Shaping a nanobody against the sporulation protein YabP

A phenylalanine stands out on one strand of our target, the sporulation protein YabP from the Terrabacteria group, and offers its ring to an approaching nanobody. Every structure and outcome here comes from prediction, and nothing has been measured.

The target sequence: MDNRLESVTLISEIKLNDRKKVSLSGLKKLVSFDPEEFVMDTNLGPLVLKGSNLEIVKLDIIDGNLQIKGKINSLVYLDGKDSKKDNGILAKLFK

The starting nanobody: QVQLQESGGGLVQAGGSLRLSCAASGSISRFNIMGWYRQAPGKQRELVAHSIGGSNTDYADSVKGRFTISRDNAKNTVYLQMNSLKPEDTAVYYCNALRARRGYPVEDYWGQGTQVTVSS

The two are predicted to dock like this:
Amino acid sequence: MDNRLESVTLISEIKLNDRKKVSLSGLKKLVSFDPEEFVMDTNLGPLVLKGSNLEIVKLDIIDGNLQIKGKINSLVYLDGKDSKKDNGILAKLFK
Amino acid sequence: QVQLQESGGGLVQAGGSLRLSCAASGSISRFNIMGWYRQAPGKQRELVAHSIGGSNTDYADSVKGRFTISRDNAKNTVYLQMNSLKPEDTAVYYCNALRARRGYPVEDYWGQGTQVTVSS
Repeated sequence: MDNRLESVTLISEIKLNDRKKVSLSGLKKLVSFDPEEFVMDTNLGPLVLKGSNLEIVKLDIIDGNLQIKGKINSLVYLDGKDSKKDNGILAKLFK
Repeated sequence: QVQLQESGGGLVQAGGSLRLSCAASGSISRFNIMGWYRQAPGKQRELVAHSIGGSNTDYADSVKGRFTISRDNAKNTVYLQMNSLKPEDTAVYYCNALRARRGYPVEDYWGQGTQVTVSS
């Protein structure tokens, strides 16, 4: 069949529109969510989205696509290395 | 522990209608998202329809205008009304439910599936 399909690895993309809508692909697992926070496992690693009045617009758990609406405050990837508790840029800003 | 059980599948001629039911062993008002997926032979399972919260629905493009998802909280059942069926709708149809609570991992439940066969 299509030899591209043998990898089954999805490219993970995030599209943020007007701070009101996020569309993302490459979702492996929706770990938790509420109106203020989404915790997700993606092809590029764990990702946390924070905001207010967050609602799922569309979720395809097979294809790994998620659309969220609400007021978006932040999107932060959590690296596997946890030596600083924060990413290096944030740690520098708070010192 | 929640169990989901589908029913209402069967053989129907093209142009016909079926209504699938997904009965839950507990209250469905607890699920943030309930929906239907389907899997045709040799293909990946695909999303058909969602019921998100109490009022939002979304459909795959291939079924818009023909399929309707609905919930009956009193009967703890989610329905998929399928009209104007085509041979391409032949698949096993699976019920899916997601529950999210603050401070807890998302709970993801699947039923066992019900076969729909649409003959030409």

Numbering runs sequentially along each chain, without an antibody scheme. At the start, the binder's CDR1 and CDR3 loops meet that ring, target Phe33. CDR2 lies along target Ile56 to Leu59, and the framework covers target Asp60 to Asp63. Each step makes a replacement in the template, the best design so far, and is judged against it.

Problem. Does H50W, in CDR2, make the binder stick better?

Solution. No, predicted binding gets worse. Binder His50 rests on target Leu59 and hydrogen-bonds to its backbone. Tryptophan lies against target Val57 and Lys58 instead and loses that bond, perhaps because its double ring is too large for the space. We keep histidine.

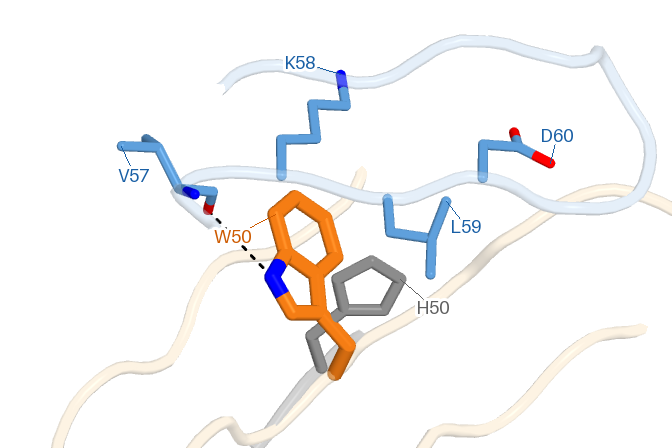
H50W beside target Val57 to Asp60, with the old side chain gray, the new one orange and the target's residues blue. These views use one predicted model apiece and draw its polar contacts as dashes; the text counts only contacts that most of the models share.

Problem. Does N32H, in CDR1, cost us anything?

Solution. No, the design gains predicted binding. Asparagine and histidine both lie against target Phe33, so the partner is unchanged, but a flat ring plausibly fits the phenyl group better than a small amide. His32 joins the template.

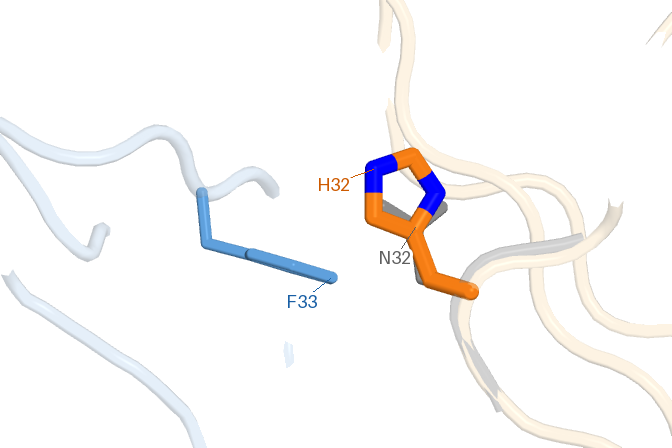
N32H next to target Phe33.

Problem. Is A100P, in CDR3, a gain-of-affinity replacement?

Solution. No, computed affinity falls. Proline touches target Phe33 just as alanine does, but over in CDR2, binder Ile52 loses touch with target Val57 and binder Asp58 stops packing against target Lys58. Proline's constrained backbone may shift how the whole nanobody sits. Alanine stays.

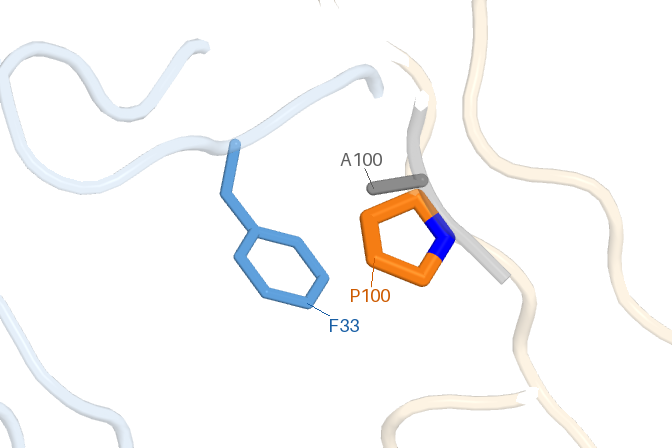
A100P next to target Phe33.

Problem. Would I33R, in CDR1, give a stronger or a weaker candidate?

Solution. Far weaker, the prediction says. Binder Ile33 nestles against target Ile56 and Leu59, whereas the arginine variant cannot be placed on the target with any confidence. There are no new contacts to read, but a long, charged side chain probably suits this greasy patch badly. We keep isoleucine.

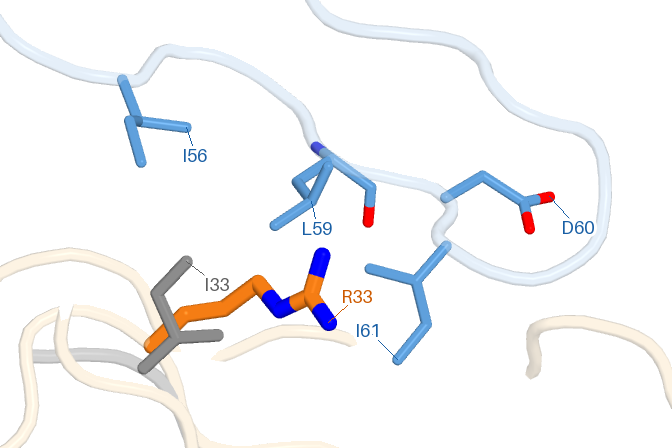
I33R, laid onto the earlier design's pose, with target Ile56, Leu59, Asp60 and Ile61.

Problem. Does I52R, in CDR2, help the binder hold on?

Solution. No, modelled binding worsens. Isoleucine covers target Ile56 and Val57. Arginine still touches Ile56, hydrogen-bonds to its backbone and forms a salt bridge with target Glu55, but it leaves Val57. Polar bonds must compete with water, and these apparently do not repay the loss of a compact hydrophobic side chain. Ile52 remains.

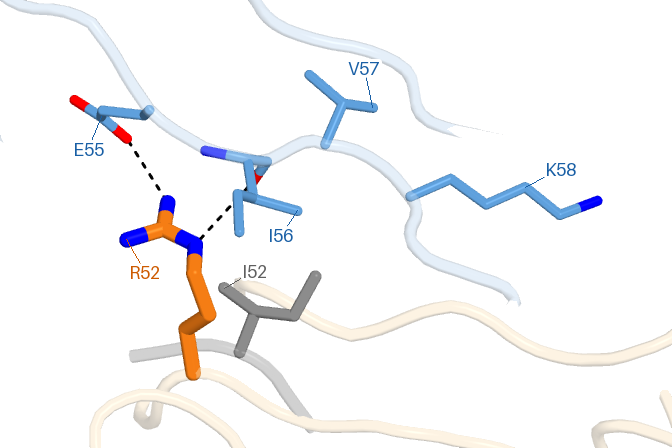
I52R beside target Glu55 to Lys58.

Problem. Do we pay anything for D58Y, in CDR2?

Solution. No, predicted binding improves. Binder Asp58 lies against target Lys58 and forms a salt bridge with it. Tyrosine keeps the packing and trades the bridge for a hydrogen bond, its ring perhaps giving the lysine's carbon chain a broader support. Elsewhere, binder Tyr37 gains a hydrogen bond to the backbone of target Leu59, while binder Ile52 slips off target Val57. Tyr58 enters the template.

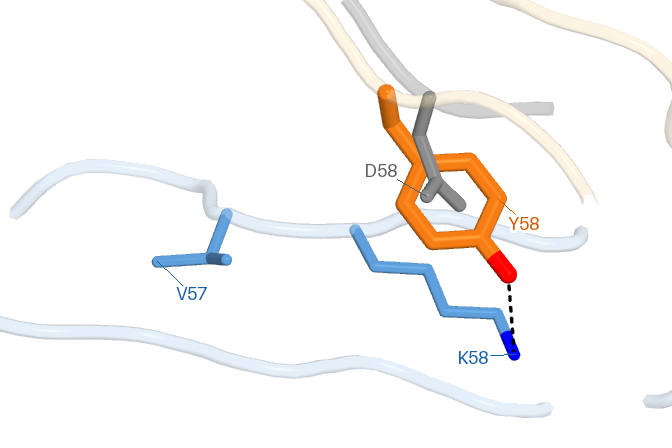
D58Y with target Val57 and Lys58.

Problem. Does R102K, in CDR3, raise affinity?

Solution. No, computed affinity is about the same. Binder Arg102 forms a salt bridge with target Glu36 in the starting design, but in this template it only grazes target Asp34. Lysine finds no lasting partner, so little seems to be at stake. Arginine stays.

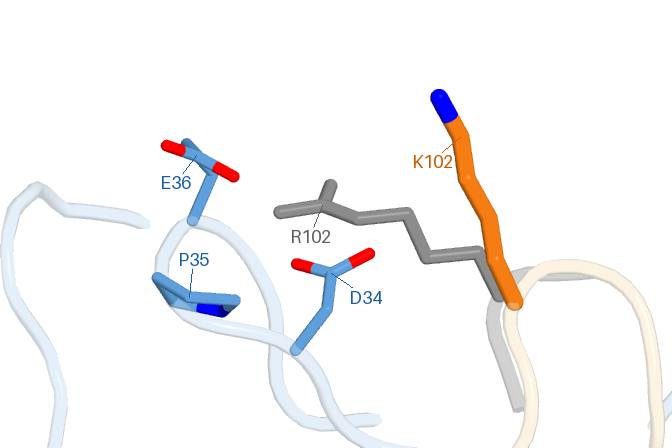
R102K near target Asp34, Pro35 and Glu36.

Problem. Is the H50Y variant a stronger or a weaker candidate?

Solution. Much weaker, by prediction. Binder His50 now leans on target Lys58 and still bonds to the backbone of target Leu59. Tyrosine packs against both and hydrogen-bonds to the backbone of target Val57, Lys58 and Leu59. These contacts look attractive and do not explain the drop, though size is again a suspect. We keep histidine.

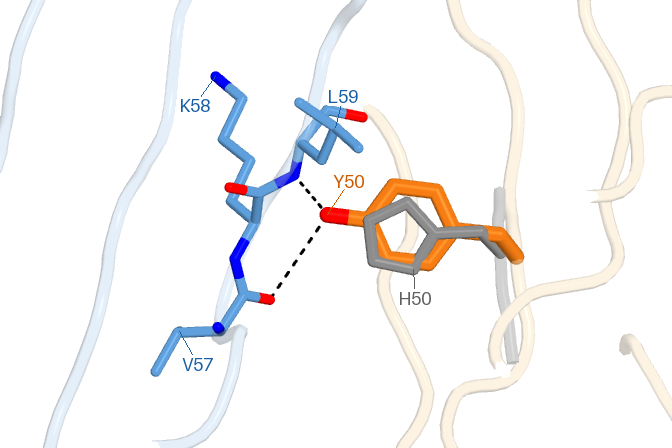
H50Y against target Val57, Lys58 and Leu59.

Problem. Does Y58E make the binder stick better?

Solution. No, predicted binding is far worse. Glutamate lies against target Lys58 but forms no salt bridge, and it gives up tyrosine's hydrogen bond to that lysine for one to the backbone of target Leu59. Binder Tyr37 loses its own bond to that backbone, and binder His50 shifts its packing from Lys58 to Leu59. A nearby opposite charge is no guarantee of a pairing. Tyrosine stays.

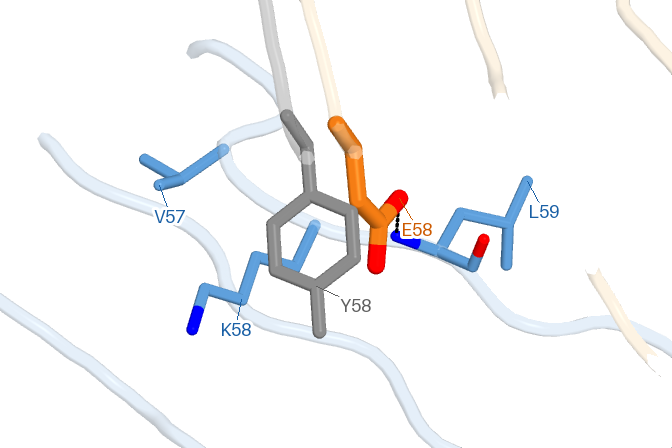
Y58E beside target Val57, Lys58 and Leu59.

Problem. Does Y58Q cost us anything?

Solution. Yes, modelled binding is lost, though less than with glutamate. Glutamine makes the same contacts as glutamate, with the same changes at binder Tyr37 and His50. In addition, binder Asn56 bonds to the backbone of target Val57, and binder Leu98 takes over from Trp110 on target Ile61. Removing the charge may soften the penalty, while the rearranged neighbours may account for what remains. Tyr58 is retained.

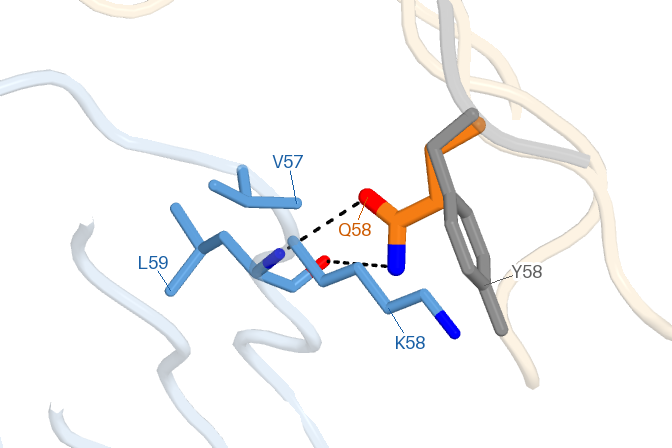
Y58Q beside target Val57, Lys58 and Leu59.

Problem. Is H50F a gain-of-affinity replacement?

Solution. No, computed affinity drops sharply. Phenylalanine packs against target Lys58 and Leu59 but cannot make histidine's hydrogen bond to the Leu59 backbone. That cannot be the whole story, since tyrosine makes the bond and also fares badly. The position seems to want a ring that is both small and polar, and His50 stays.

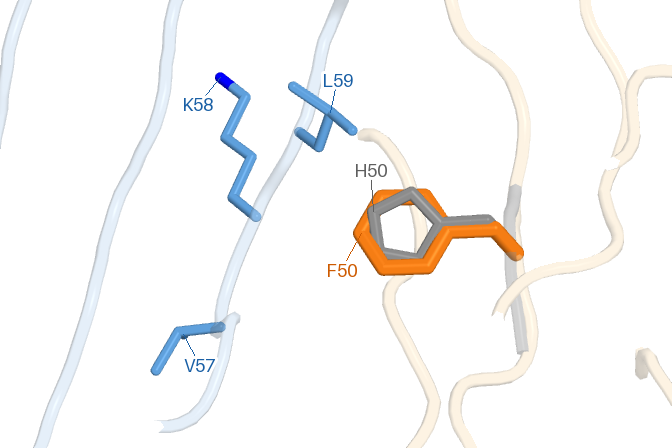
H50F against target Val57, Lys58 and Leu59.

Problem. Would P105F, in CDR3, strengthen or weaken the candidate?

Solution. Neither, as it is predicted to be about equivalent. Proline only brushes target Val31, Lys92 and Lys95. Phenylalanine settles against target Val31 and Phe94, and binder Ile52 regains target Val57. The contacts do not tell us why this extra packing earns nothing. We keep proline.

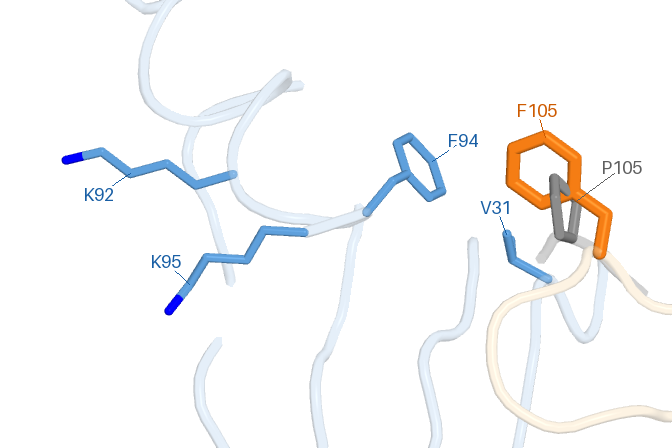
P105F among target Val31, Lys92, Phe94 and Lys95.

Problem. Does D108I, in CDR3, give the binder a better grip?

Solution. Yes, predicted binding improves. Aspartate hardly reaches target Ile61, whereas isoleucine packs against it, and binder Leu98 gains contact with target Phe33. Binder Tyr37 and Trp110 already meet Ile61, so exchanging a charge for a branched hydrocarbon probably extends a hydrophobic cluster. Ile108 joins the template.

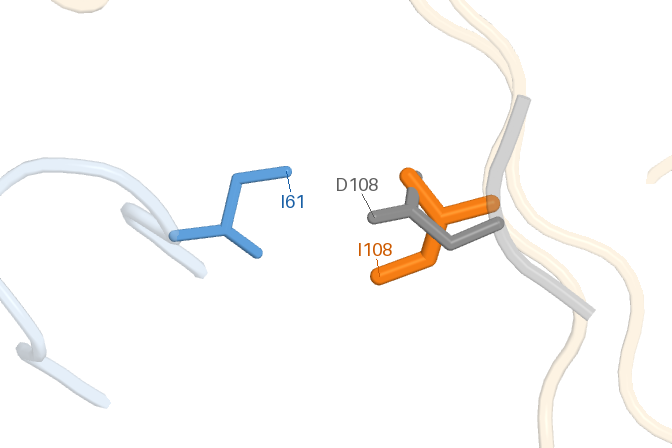
D108I next to target Ile61.

Problem. Is there a price for R102T?

Solution. No, predicted binding holds about level. Arginine only skims target Asp34 and Glu36, and threonine makes no persistent contact. Together with the lysine result, this suggests that a positive charge here contributes little. The template keeps Arg102.

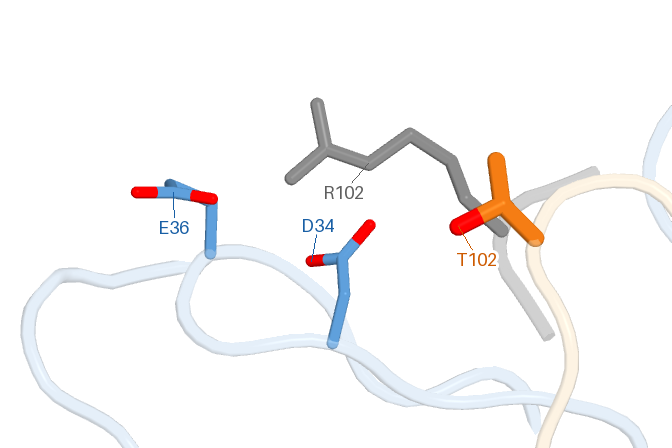
R102T near target Asp34 and Glu36.

Problem. Does A100S bring a gain in affinity?

Solution. No, computed affinity is essentially unchanged. Serine keeps alanine's contact with target Phe33 and adds a hydrogen bond to its backbone, which may merely replace a bond to water. Both side chains are small, and neither constrains the loop as proline does. Alanine stays.

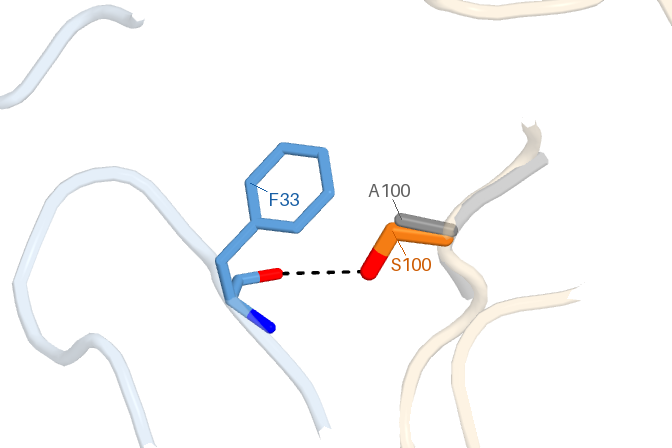
A100S next to target Phe33.

Problem. Would Y58N make a stronger or a weaker candidate?

Solution. Neither, for the two look equivalent in prediction. Asparagine still lies against target Lys58 but hydrogen-bonds to the backbone of target Val57 instead. Binder Asn56 bonds there too, and binder His50 gains contact with target Leu59. So a ring is not essential, at least in this template: a short, neutral side chain seems able to compensate with other bonds. Tyr58 remains.

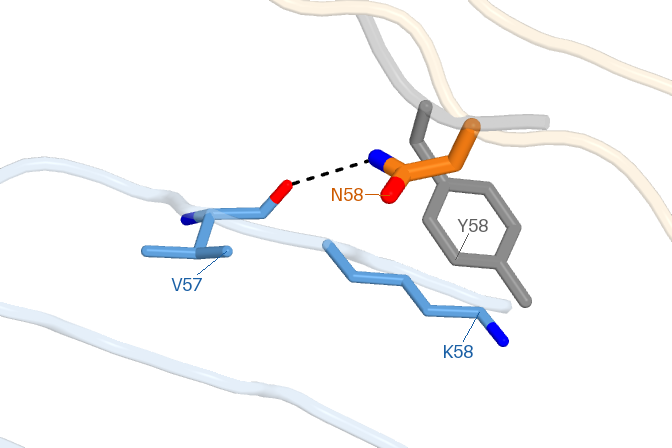
Y58N with target Val57 and Lys58.

Problem. Does Y104F, in CDR3, make the binder stick better?

Solution. No, modelled binding stays roughly where it was. With or without its hydroxyl, the ring makes only glancing contact with target Val31 and Ser32, so the hydroxyl presumably does little at the interface. We keep tyrosine.

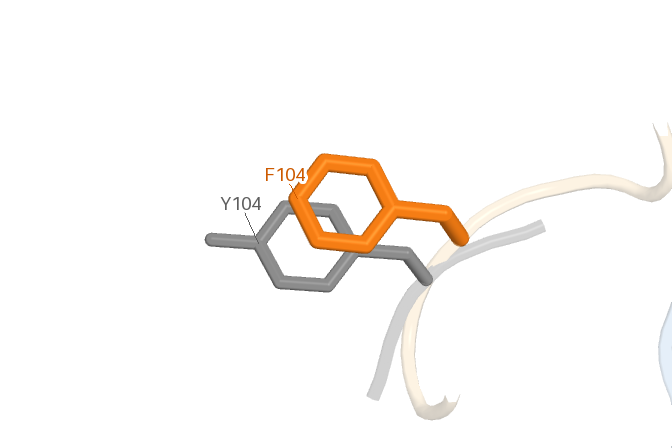
Y104F, with no target residue close enough to be drawn.

Problem. Does H32Y cost us anything?

Solution. No, predicted binding holds. Tyrosine keeps histidine's contact with target Phe33 and also reaches target Ile56, packing against it and bonding to its backbone. The extra reach brings no clear benefit, which suggests that having a ring against Phe33 is what counts. His32 stays.

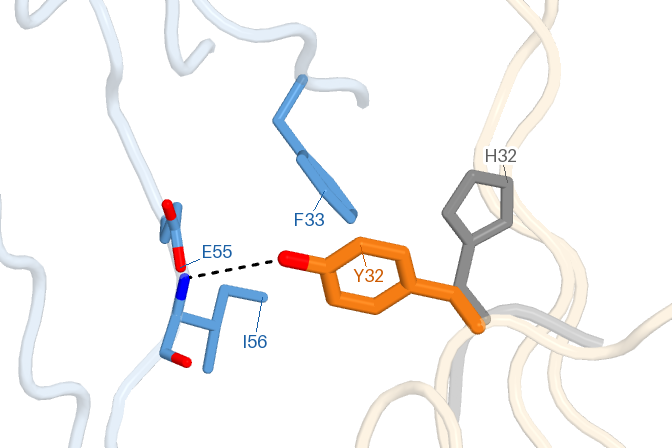
H32Y with target Phe33, Glu55 and Ile56.

Problem. Is H50Y a gain-of-affinity replacement now that the template carries Ile108?

Solution. No, computed affinity falls, though less steeply than before. Tyrosine preserves histidine's packing on target Lys58 and its bond to the backbone of target Leu59, and adds packing on Leu59. Again the contacts offer no explanation, but the result fits a preference for the smaller ring. We keep His50.

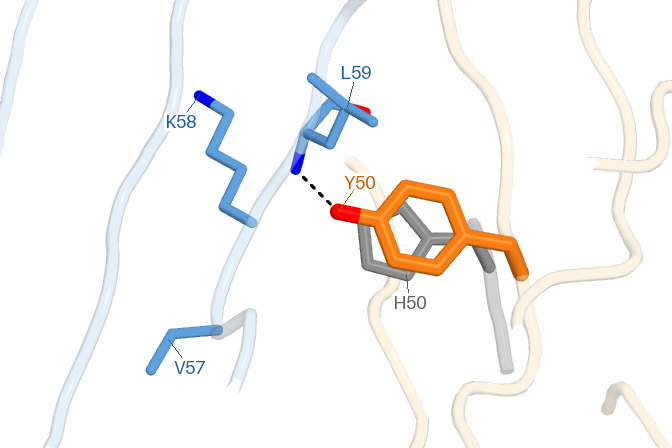
H50Y in the Ile108 template, against target Val57, Lys58 and Leu59.

The best design overall is N32H/D58Y/D108I. It is predicted to bind far better than the starting nanobody, and its interface is modelled with confidence.

The final sequence: QVQLQESGGGLVQAGGSLRLSCAASGSISRFHIMGWYRQAPGKQRELVAHSIGGSNTYYADSVKGRFTISRDNAKNTVYLQMNSLKPEDTAVYYCNALRARRGYPVEIYWGQGTQVTVSS

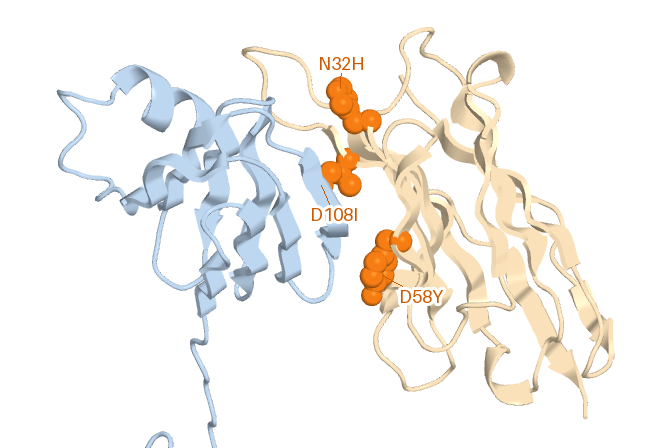
The whole final complex, with the target pale blue, the binder pale orange and the side chains that differ from the start as orange spheres.

What, then, does this target want? Around target Phe33, the predictions favor a ring at binder position 32, histidine or tyrosine, and a small residue at 100, alanine or serine. They favor hydrophobic cover for the target's aliphatic side chains: binder Ile33 on Ile56 and Leu59, binder Ile52 on Ile56 and Val57, and binder Ile108 on Ile61. Beside target Lys58 and Leu59, they favor histidine at binder position 50 and tyrosine or asparagine at 58.

Other contacts persist in the models but are untested by replacement. Binder Val106 lies along target Leu30 to Phe33 and pairs backbones with Val31, while framework Tyr37, Gln44, Arg45, Leu47 and Trp110 cover the stretch from target Asp60 to Asp63. Binder positions 102, 104 and 105 appear indifferent to the replacements tried.

The predictions argue against arginine at binder positions 33 and 52, larger aromatics at 50, proline at 100, and acids or glutamine at 58. They give no dependable reward for an added hydrogen bond or salt bridge, and favor instead a side chain whose size and polarity match the surface it meets.